Client: Which surface of the target does this minibinder cover? The target is an HTH arsR-type domain-containing protein from Bacillus, and the binder has 75 residues.

Target sequence: MSCDFNMDSSDYKGSAKILELLGSPSRLLIVRELIVSGTLTVSQLSTATHISEPMILQHLRKLTIGNIVISERKGTRLYCRVVDKKVIEITDLLGLTY

Starting binder: MSRLERRLERIFEEAGRMSYEELVAALLFAMEEEGKITSEELQSNEIYARMFEAIEDLPLEEAKRVAREEVRRYL

Structure prediction before any mutation:
Amino acid sequence: MSCDFNMDSSDYKGSAKILELLGSPSRLLIVRELIVSGTLTVSQLSTATHISEPMILQHLRKLTIGNIVISERKGTRLYCRVVDKKVIEITDLLGLTY
Amino acid sequence: MSRLERRLERIFEEAGRMSYEELVAALLFAMEEEGKITSEELQSNEIYARMFEAIEDLPLEEAKRVAREEVRRYL
Repeated sequence: MSCDFNMDSSDYKGSAKILELLGSPSRLLIVRELIVSGTLTVSQLSTATHISEPMILQHLRKLTIGNIVISERKGTRLYCRVVDKKVIEITDLLGLTY
Repeated sequence: MSRLERRLERIFEEAGRMSYEELVAALLFAMEEEGKITSEELQSNEIYARMFEAIEDLPLEEAKRVAREEVRRYL
């Protein structure tokens, strides 16, 4: 089959966006911590990554807009986890989830 | 009302839809973008931790009042 899938610019834009978001060392580290540990708070992420909490929040906003992470407010704190299965697989292929 | 004051008030209007962590971070980014704190100060956890600790145990309307007092120092 010479073309087994629909090729249009939105398919490439979505995939390119995922790669763009993962192309930040800080965001990649955050994603790795969430995959390994599951759901974490901003404070737990900050401790694990050595990234300040306001910077963690900025990265999480980008990851949430990109549908890689979901964040849930429980009282005064934010709890976060990875929801994109492709991102989980990419991170594993890169050898980061050991 | 200055541009920063207008931005901060809009953030406070939305405070009931965010965690306190998100509220404090939004206030700090607005202040950094308007030149009231440096990027280095924003990337430090010092201002963030102080502001979050000041409000984390307060009900929403009191938290907003305390946070407004804290940001007033930078206006």

Consultant: It covers a helical patch that includes target E53, P54, M55, L57 and Q58, and an adjoining stretch of strands and loop carrying R73, T76, R77 and L78. All the structures and binding effects here are computed rather than measured, so they may be mistaken.

Client: What does L to N at position 42, in the binder's third helix, do?

Consultant: It is predicted to be strongly deleterious. Binder L42 rests against target P54, and with asparagine no reliable binding arrangement emerges. A polar amide is probably a poor partner for the nonpolar proline ring. The starting sequence remains the working design.

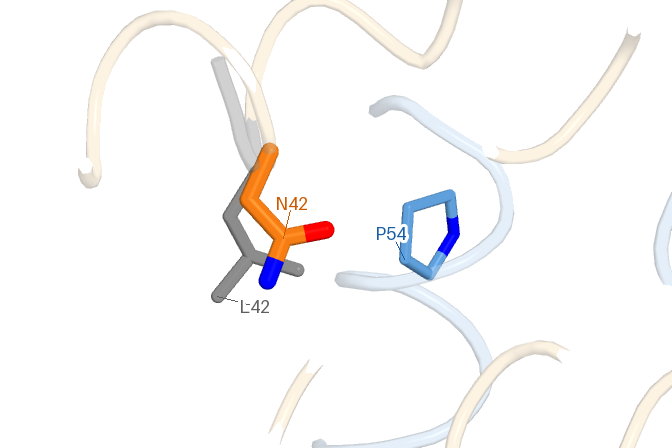
L to N at position 42 beside target P54, overlaid on the earlier pose, with the old side chain gray, the new one orange and target residues blue. Throughout, dashed lines are the polar contacts of just the one model drawn; the discussion ignores those that don't recur across predictions.

Client: And S to A at position 19, in the loop before the second helix?

Consultant: The predicted effect is positive, and this becomes the working design. Serine lies against target R73 and R77; alanine keeps both and adds L78. Binder E21 also gains a backbone hydrogen bond with target T76, although binder Y48 loses its hydrogen bond to target E53. Removing the hydroxyl may let the loop settle closer to the strands.

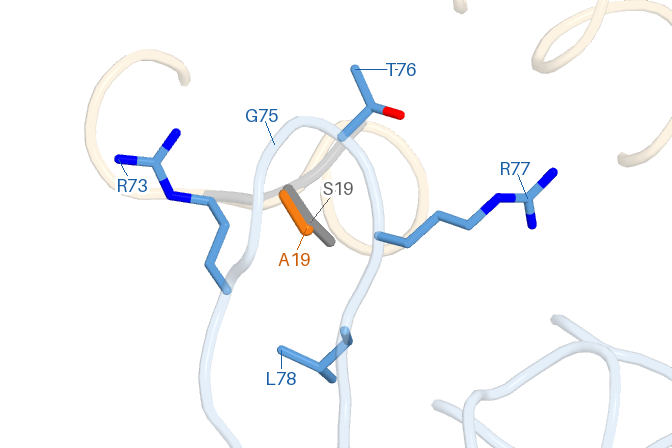
S to A at position 19, with target R73, G75, T76, R77 and L78.

Client: Next door, how does Y to L at position 20 fare?

Consultant: It scores below the working design, so tyrosine stays. Both residues touch target T76 and share a backbone hydrogen bond with it, so the contacts don't explain the drop. Possibly the broad ring covers that loop better.

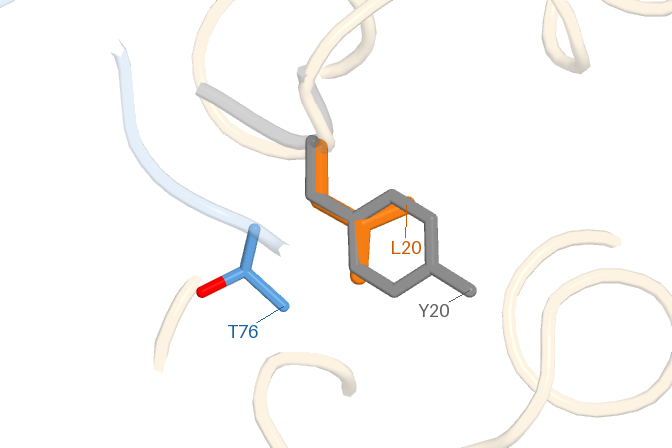
Y to L at position 20, beside target T76.

Client: What about Q to T at position 43, in the third helix?

Consultant: That is predicted to be neutral and isn't kept. Either side chain leans on target M55. Threonine adds a hydrogen bond from its backbone to target S52, with no evident benefit.

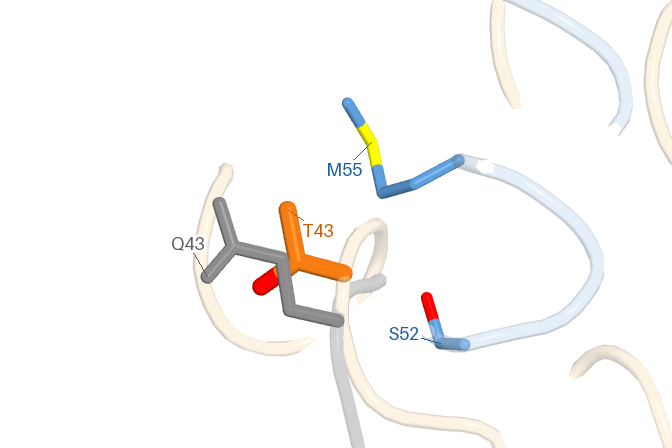
Q to T at position 43, with target S52 and M55.

Client: And L to M at position 42?

Consultant: This mutant scores about level with the working design, which keeps leucine. Methionine also covers target P54, and binder Y48 regains its hydrogen bond to target E53. Set beside the asparagine result, this suggests that nonpolar character matters more here than exact shape.

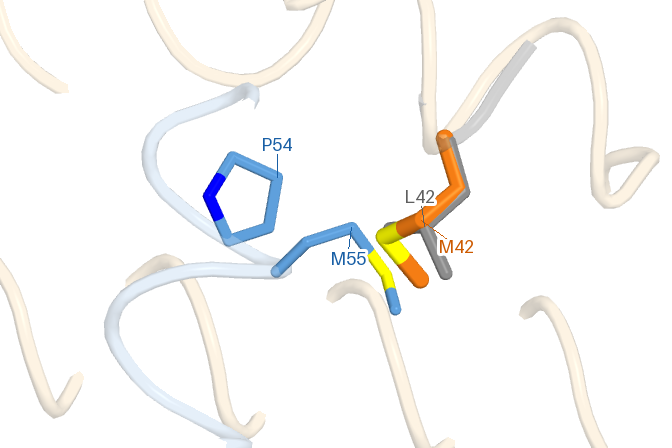
L to M at position 42, with target P54 and M55.

Client: Suppose we combine G to Y at position 16, F to V at position 29 and L to H at position 42.

Consultant: The combination is expected to hurt badly and is dropped. In the working design, G16 only grazes target R73, F29 spans target P54, M55 and Q58, and L42 also meets P54. The mutant has no dependable placement. A smaller residue and a more polar one could uncover the proline, but the mutations can't be judged separately.

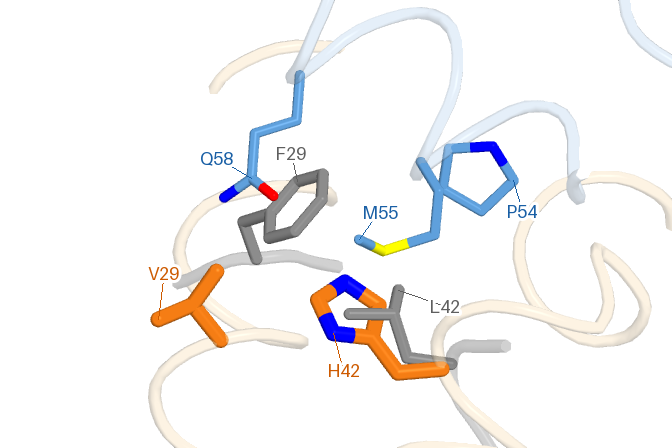
F to V at position 29 and L to H at position 42, overlaid on the earlier pose, with target P54, M55 and Q58.

Client: What of G to D at position 16, N to Y at position 45 and E to D at position 56?

Consultant: Their predicted effect is strongly negative, so none carries forward. Binder N45, in a loop, sits against target S52 and E53 and hydrogen bonds to the E53 backbone. Binder G16 skims target R73, and binder E56 skims T76 and R77. The mutant's position on the target is uncertain. Replacing the small amide with a bulky ring is one possible cause.

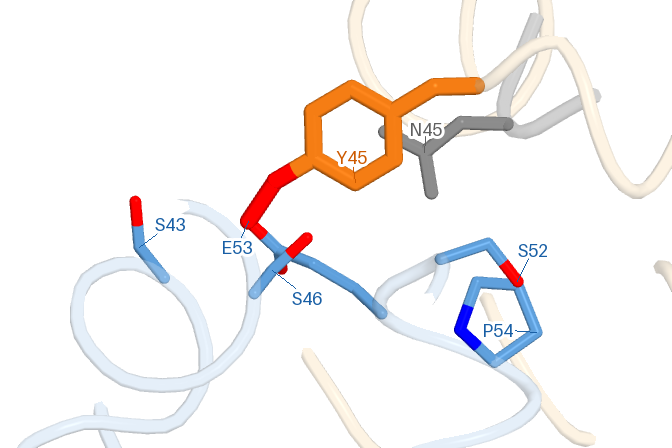
N to Y at position 45, with target S43, S46, S52, E53 and P54.

Client: How about E to S at position 22, L to T at position 42 and Y to K at position 48?

Consultant: That mutant scores far below the working design and is set aside. Before the change, binder E22 touches target L78, L42 touches target P54, and Y48 lies across target E53, P54 and L57. Afterwards no convincing complex is predicted. Lost nonpolar cover around the proline may matter, though each mutation's share is unknown.

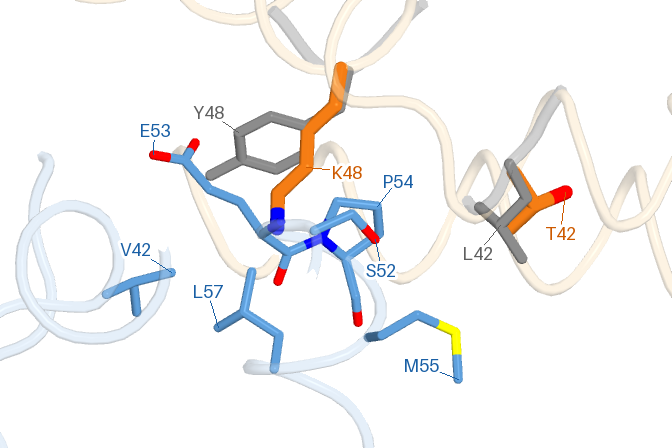
Y to K at position 48 and L to T at position 42, overlaid on the earlier pose, with target residues including E53, P54 and L57.

Client: What happens with E to Q at position 21, in the second helix?

Consultant: It is expected to reduce affinity, so glutamate stays. Glutamine still contacts target V42 and R77 and hydrogen bonds to the L78 backbone, but loses the R77 salt bridge and the backbone bond with T76. New hydrogen bonds, from glutamine to target S43 and from binder Y48 to target E53, don't compensate. The negative charge seems useful even with the acidic target E53 nearby.

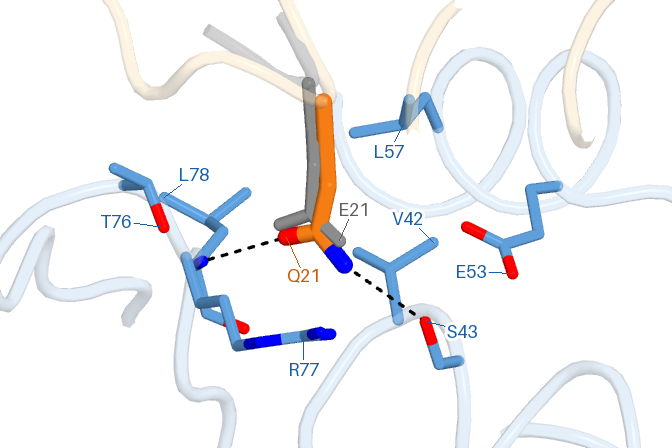
E to Q at position 21, with target residues including V42, S43, T76, R77 and L78.

Client: Further along that helix, F to E at position 29?

Consultant: It is predicted to be deleterious and isn't adopted. The ring's contacts with target P54, M55 and Q58 give way to a hydrogen bond with Q58 and a salt bridge with R61. Binder Y48 gains a hydrogen bond to target E53 but leaves L57. Polar links must compete with water, and these probably don't repay the lost nonpolar contact.

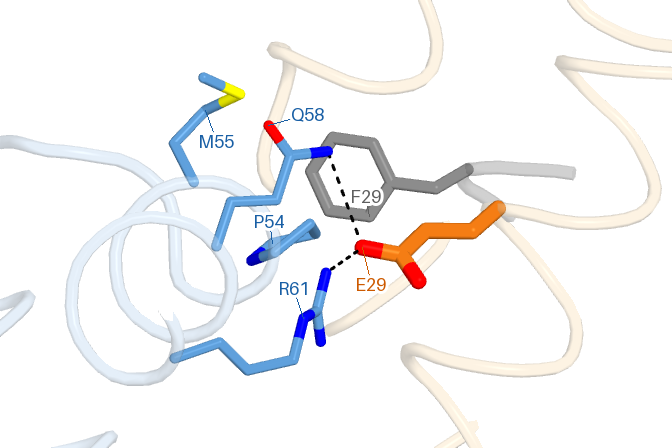
F to E at position 29, with target P54, M55, Q58 and R61.

Client: And A to Q at position 19?

Consultant: The predicted effect is sharply negative, and alanine remains. Its methyl group nestles among target R73, R77 and L78, whereas the glutamine mutant finds no settled orientation. With alanine ahead of serine and glutamine far behind, this spot probably has little spare room.

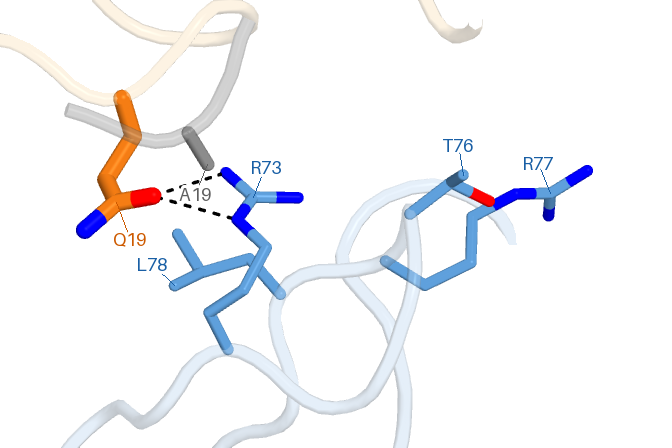
A to Q at position 19, with target R73, T76, R77 and L78.

Client: What does Y to R at position 48, in the fourth helix, do?

Consultant: It is expected to reduce affinity greatly, so it is discarded. Tyrosine covers target E53, P54 and L57. Arginine might look like a partner for that glutamate, but the mutant can't be placed reliably. The flat aromatic surface seems more valuable here than a positive charge, which also fits the combination containing lysine.

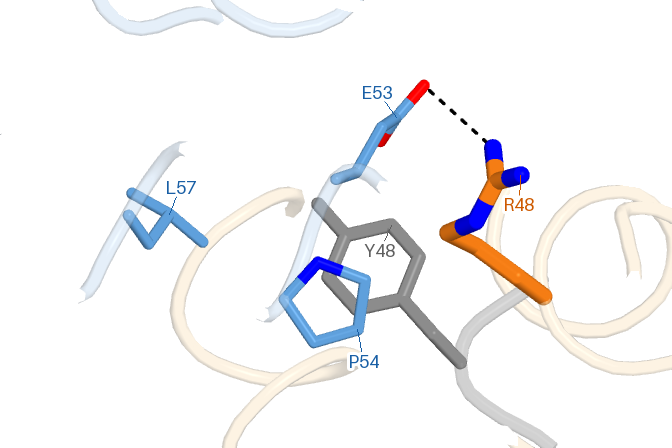
Y to R at position 48, with target E53, P54 and L57.

Client: What about N to R at position 45?

Consultant: This mutation is expected to enhance affinity and joins A19 in the working design. Arginine keeps the contacts with target S52 and E53, trading a hydrogen bond to the E53 backbone for a salt bridge with its side chain. Binder E21 gains hydrogen bonds to target S43, while binder Y48 loses contact with target L57. This loop can apparently supply a countercharge without sacrificing an aromatic ring.

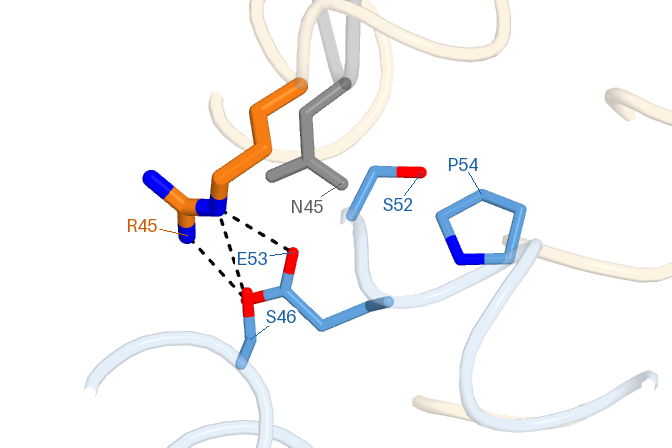
N to R at position 45, with target S46, S52, E53 and P54.

Client: Now take F to I at position 29, Q to G at position 43 and R to Q at position 45.

Consultant: Together they are predicted to be highly deleterious, and the working design stands. There, binder F29 covers target P54, M55 and Q58, Q43 touches M55, and R45 pairs with target E53. The mutant yields no trustworthy arrangement. Glutamine can't form that salt bridge and glycine may loosen the third helix, but no single cause is isolated.

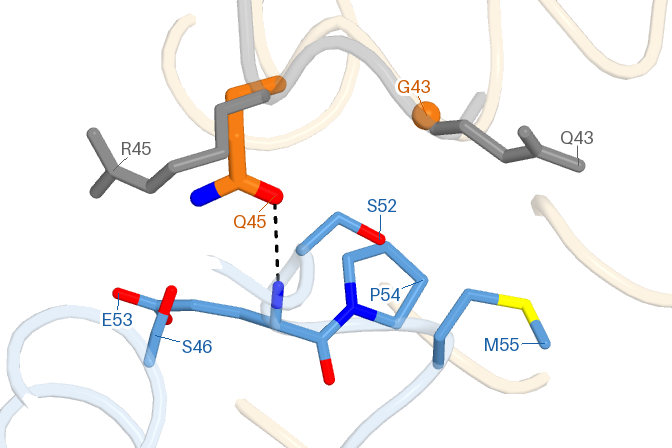
R to Q at position 45 and Q to G at position 43, with target S46, S52, E53, P54 and M55.

Client: And G to W at position 16, R to Y at position 17 and E to D at position 21?

Consultant: They are expected to hurt and aren't kept. Position 16 loses its backbone hydrogen bond to target R73, though binder M18 gains one, and position 17 only brushes R73 either way. Aspartate retains target V42 and the L78 backbone bond but loses the links to S43, T76 and R77. Binder Q43 also leaves target M55. Aspartate's shorter reach is a plausible explanation, though the other mutations may contribute.

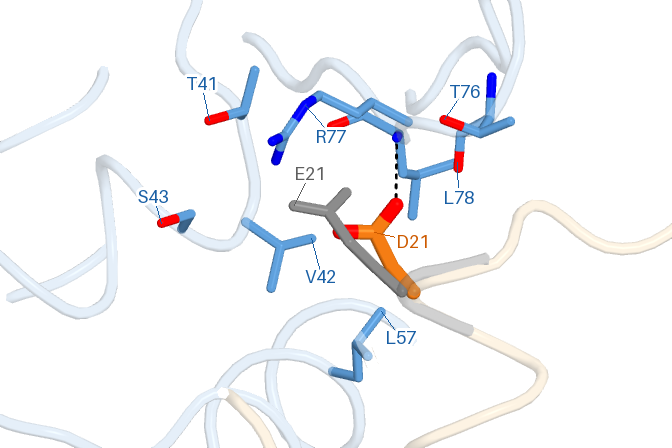
E to D at position 21, with target residues including V42, S43, T76, R77 and L78.

Client: How do M to W at position 18, Y to E at position 20 and E to T at position 21 fare?

Consultant: They score far below the working design, which is unchanged. Binder M18 hardly reaches target R73, but Y20 and E21 both bond to the target T76 backbone, and E21 pairs with R77. No clear binding mode emerges for the mutant. Losing both the ring and that salt bridge could account for it, in line with the single mutations at those positions.

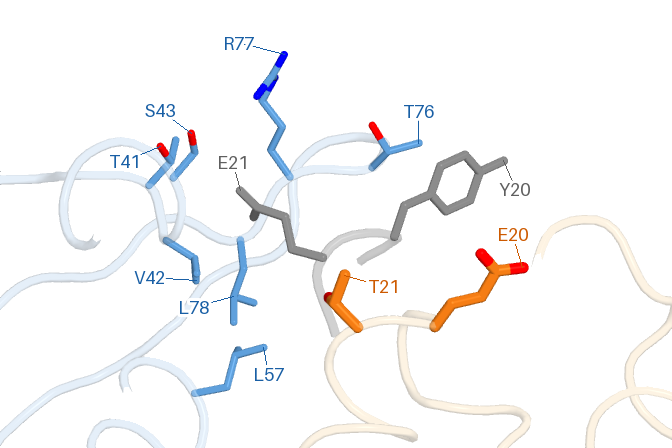
E to T at position 21 and Y to E at position 20, with target residues including V42, S43, T76 and R77.

Client: What does Y to L at position 20 do now that R45 is present?

Consultant: Here the predicted effect is strongly negative, so tyrosine is retained. Leucine again preserves the contacts with target T76. Elsewhere, binder E21 loses target V42, binder Q43 loses target M55 and binder R45 loses target S52, while binder E22 gains target L57. Tyrosine may therefore help seat the whole binder.

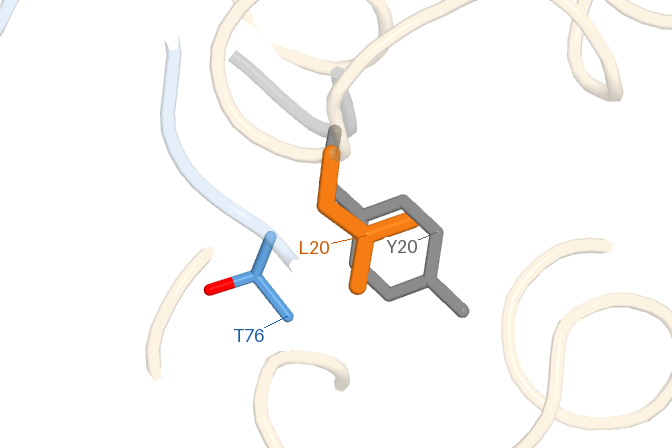
Y to L at position 20, next to target T76.

Client: And F to I at position 29, E to H at position 32 and E to R at position 53 of the binder?

Consultant: This set is predicted to be beneficial and becomes the working design. Isoleucine keeps target P54 and Q58 but gives up M55, as does binder Q43. Binder L28 now meets target P54, and binder R45 reaches target S46 and hydrogen bonds to T47. Binder positions 32 and 53 make no lasting target contact before or after, so any effect of theirs is probably indirect. No one mutation can take the credit, but isoleucine is evidently tolerated in this setting.

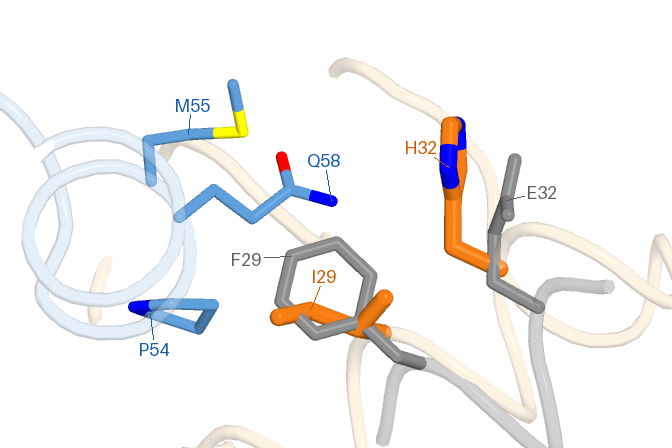
F to I at position 29 and E to H at position 32, with target P54, M55 and Q58.

Client: Which design comes out best overall?

Consultant: That latest one, which scores far above the start. It carries A19, I29, H32, R45 and R53.

Final binder: MSRLERRLERIFEEAGRMAYEELVAALLIAMHEEGKITSEELQSREIYARMFRAIEDLPLEEAKRVAREEVRRYL

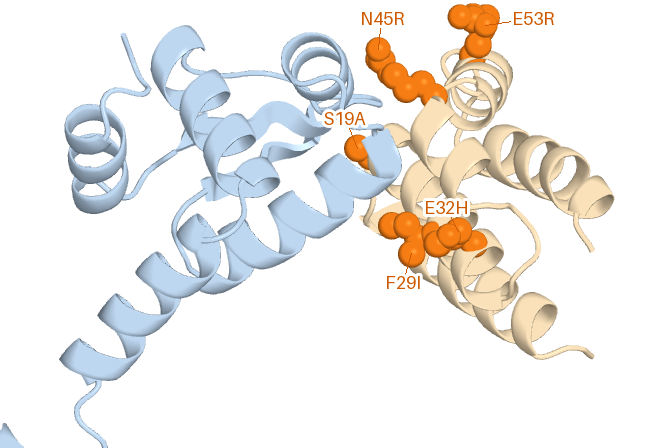
The whole final complex, with the target pale blue, the binder pale orange and side chains that differ from the start as orange spheres.

Client: So what does this target want from a binder?

Consultant: Along the target's strands and loop, the predictions favor a small alanine at binder position 19, tyrosine at 20 against target T76, and glutamate at 21, with the charge and reach to pair with target R77. Around target P54 they favor nonpolar cover: phenylalanine or, in the final combination, isoleucine at binder position 29, leucine or methionine at 42, and the tyrosine ring at 48. Target E53 appears best served by arginine at binder position 45.

They argue against bulk at binder position 19, leucine at 20, a neutral or probably a shorter side chain at 21, and polar or charged replacements at 29, 42 and 48, even where a new salt bridge looks within reach.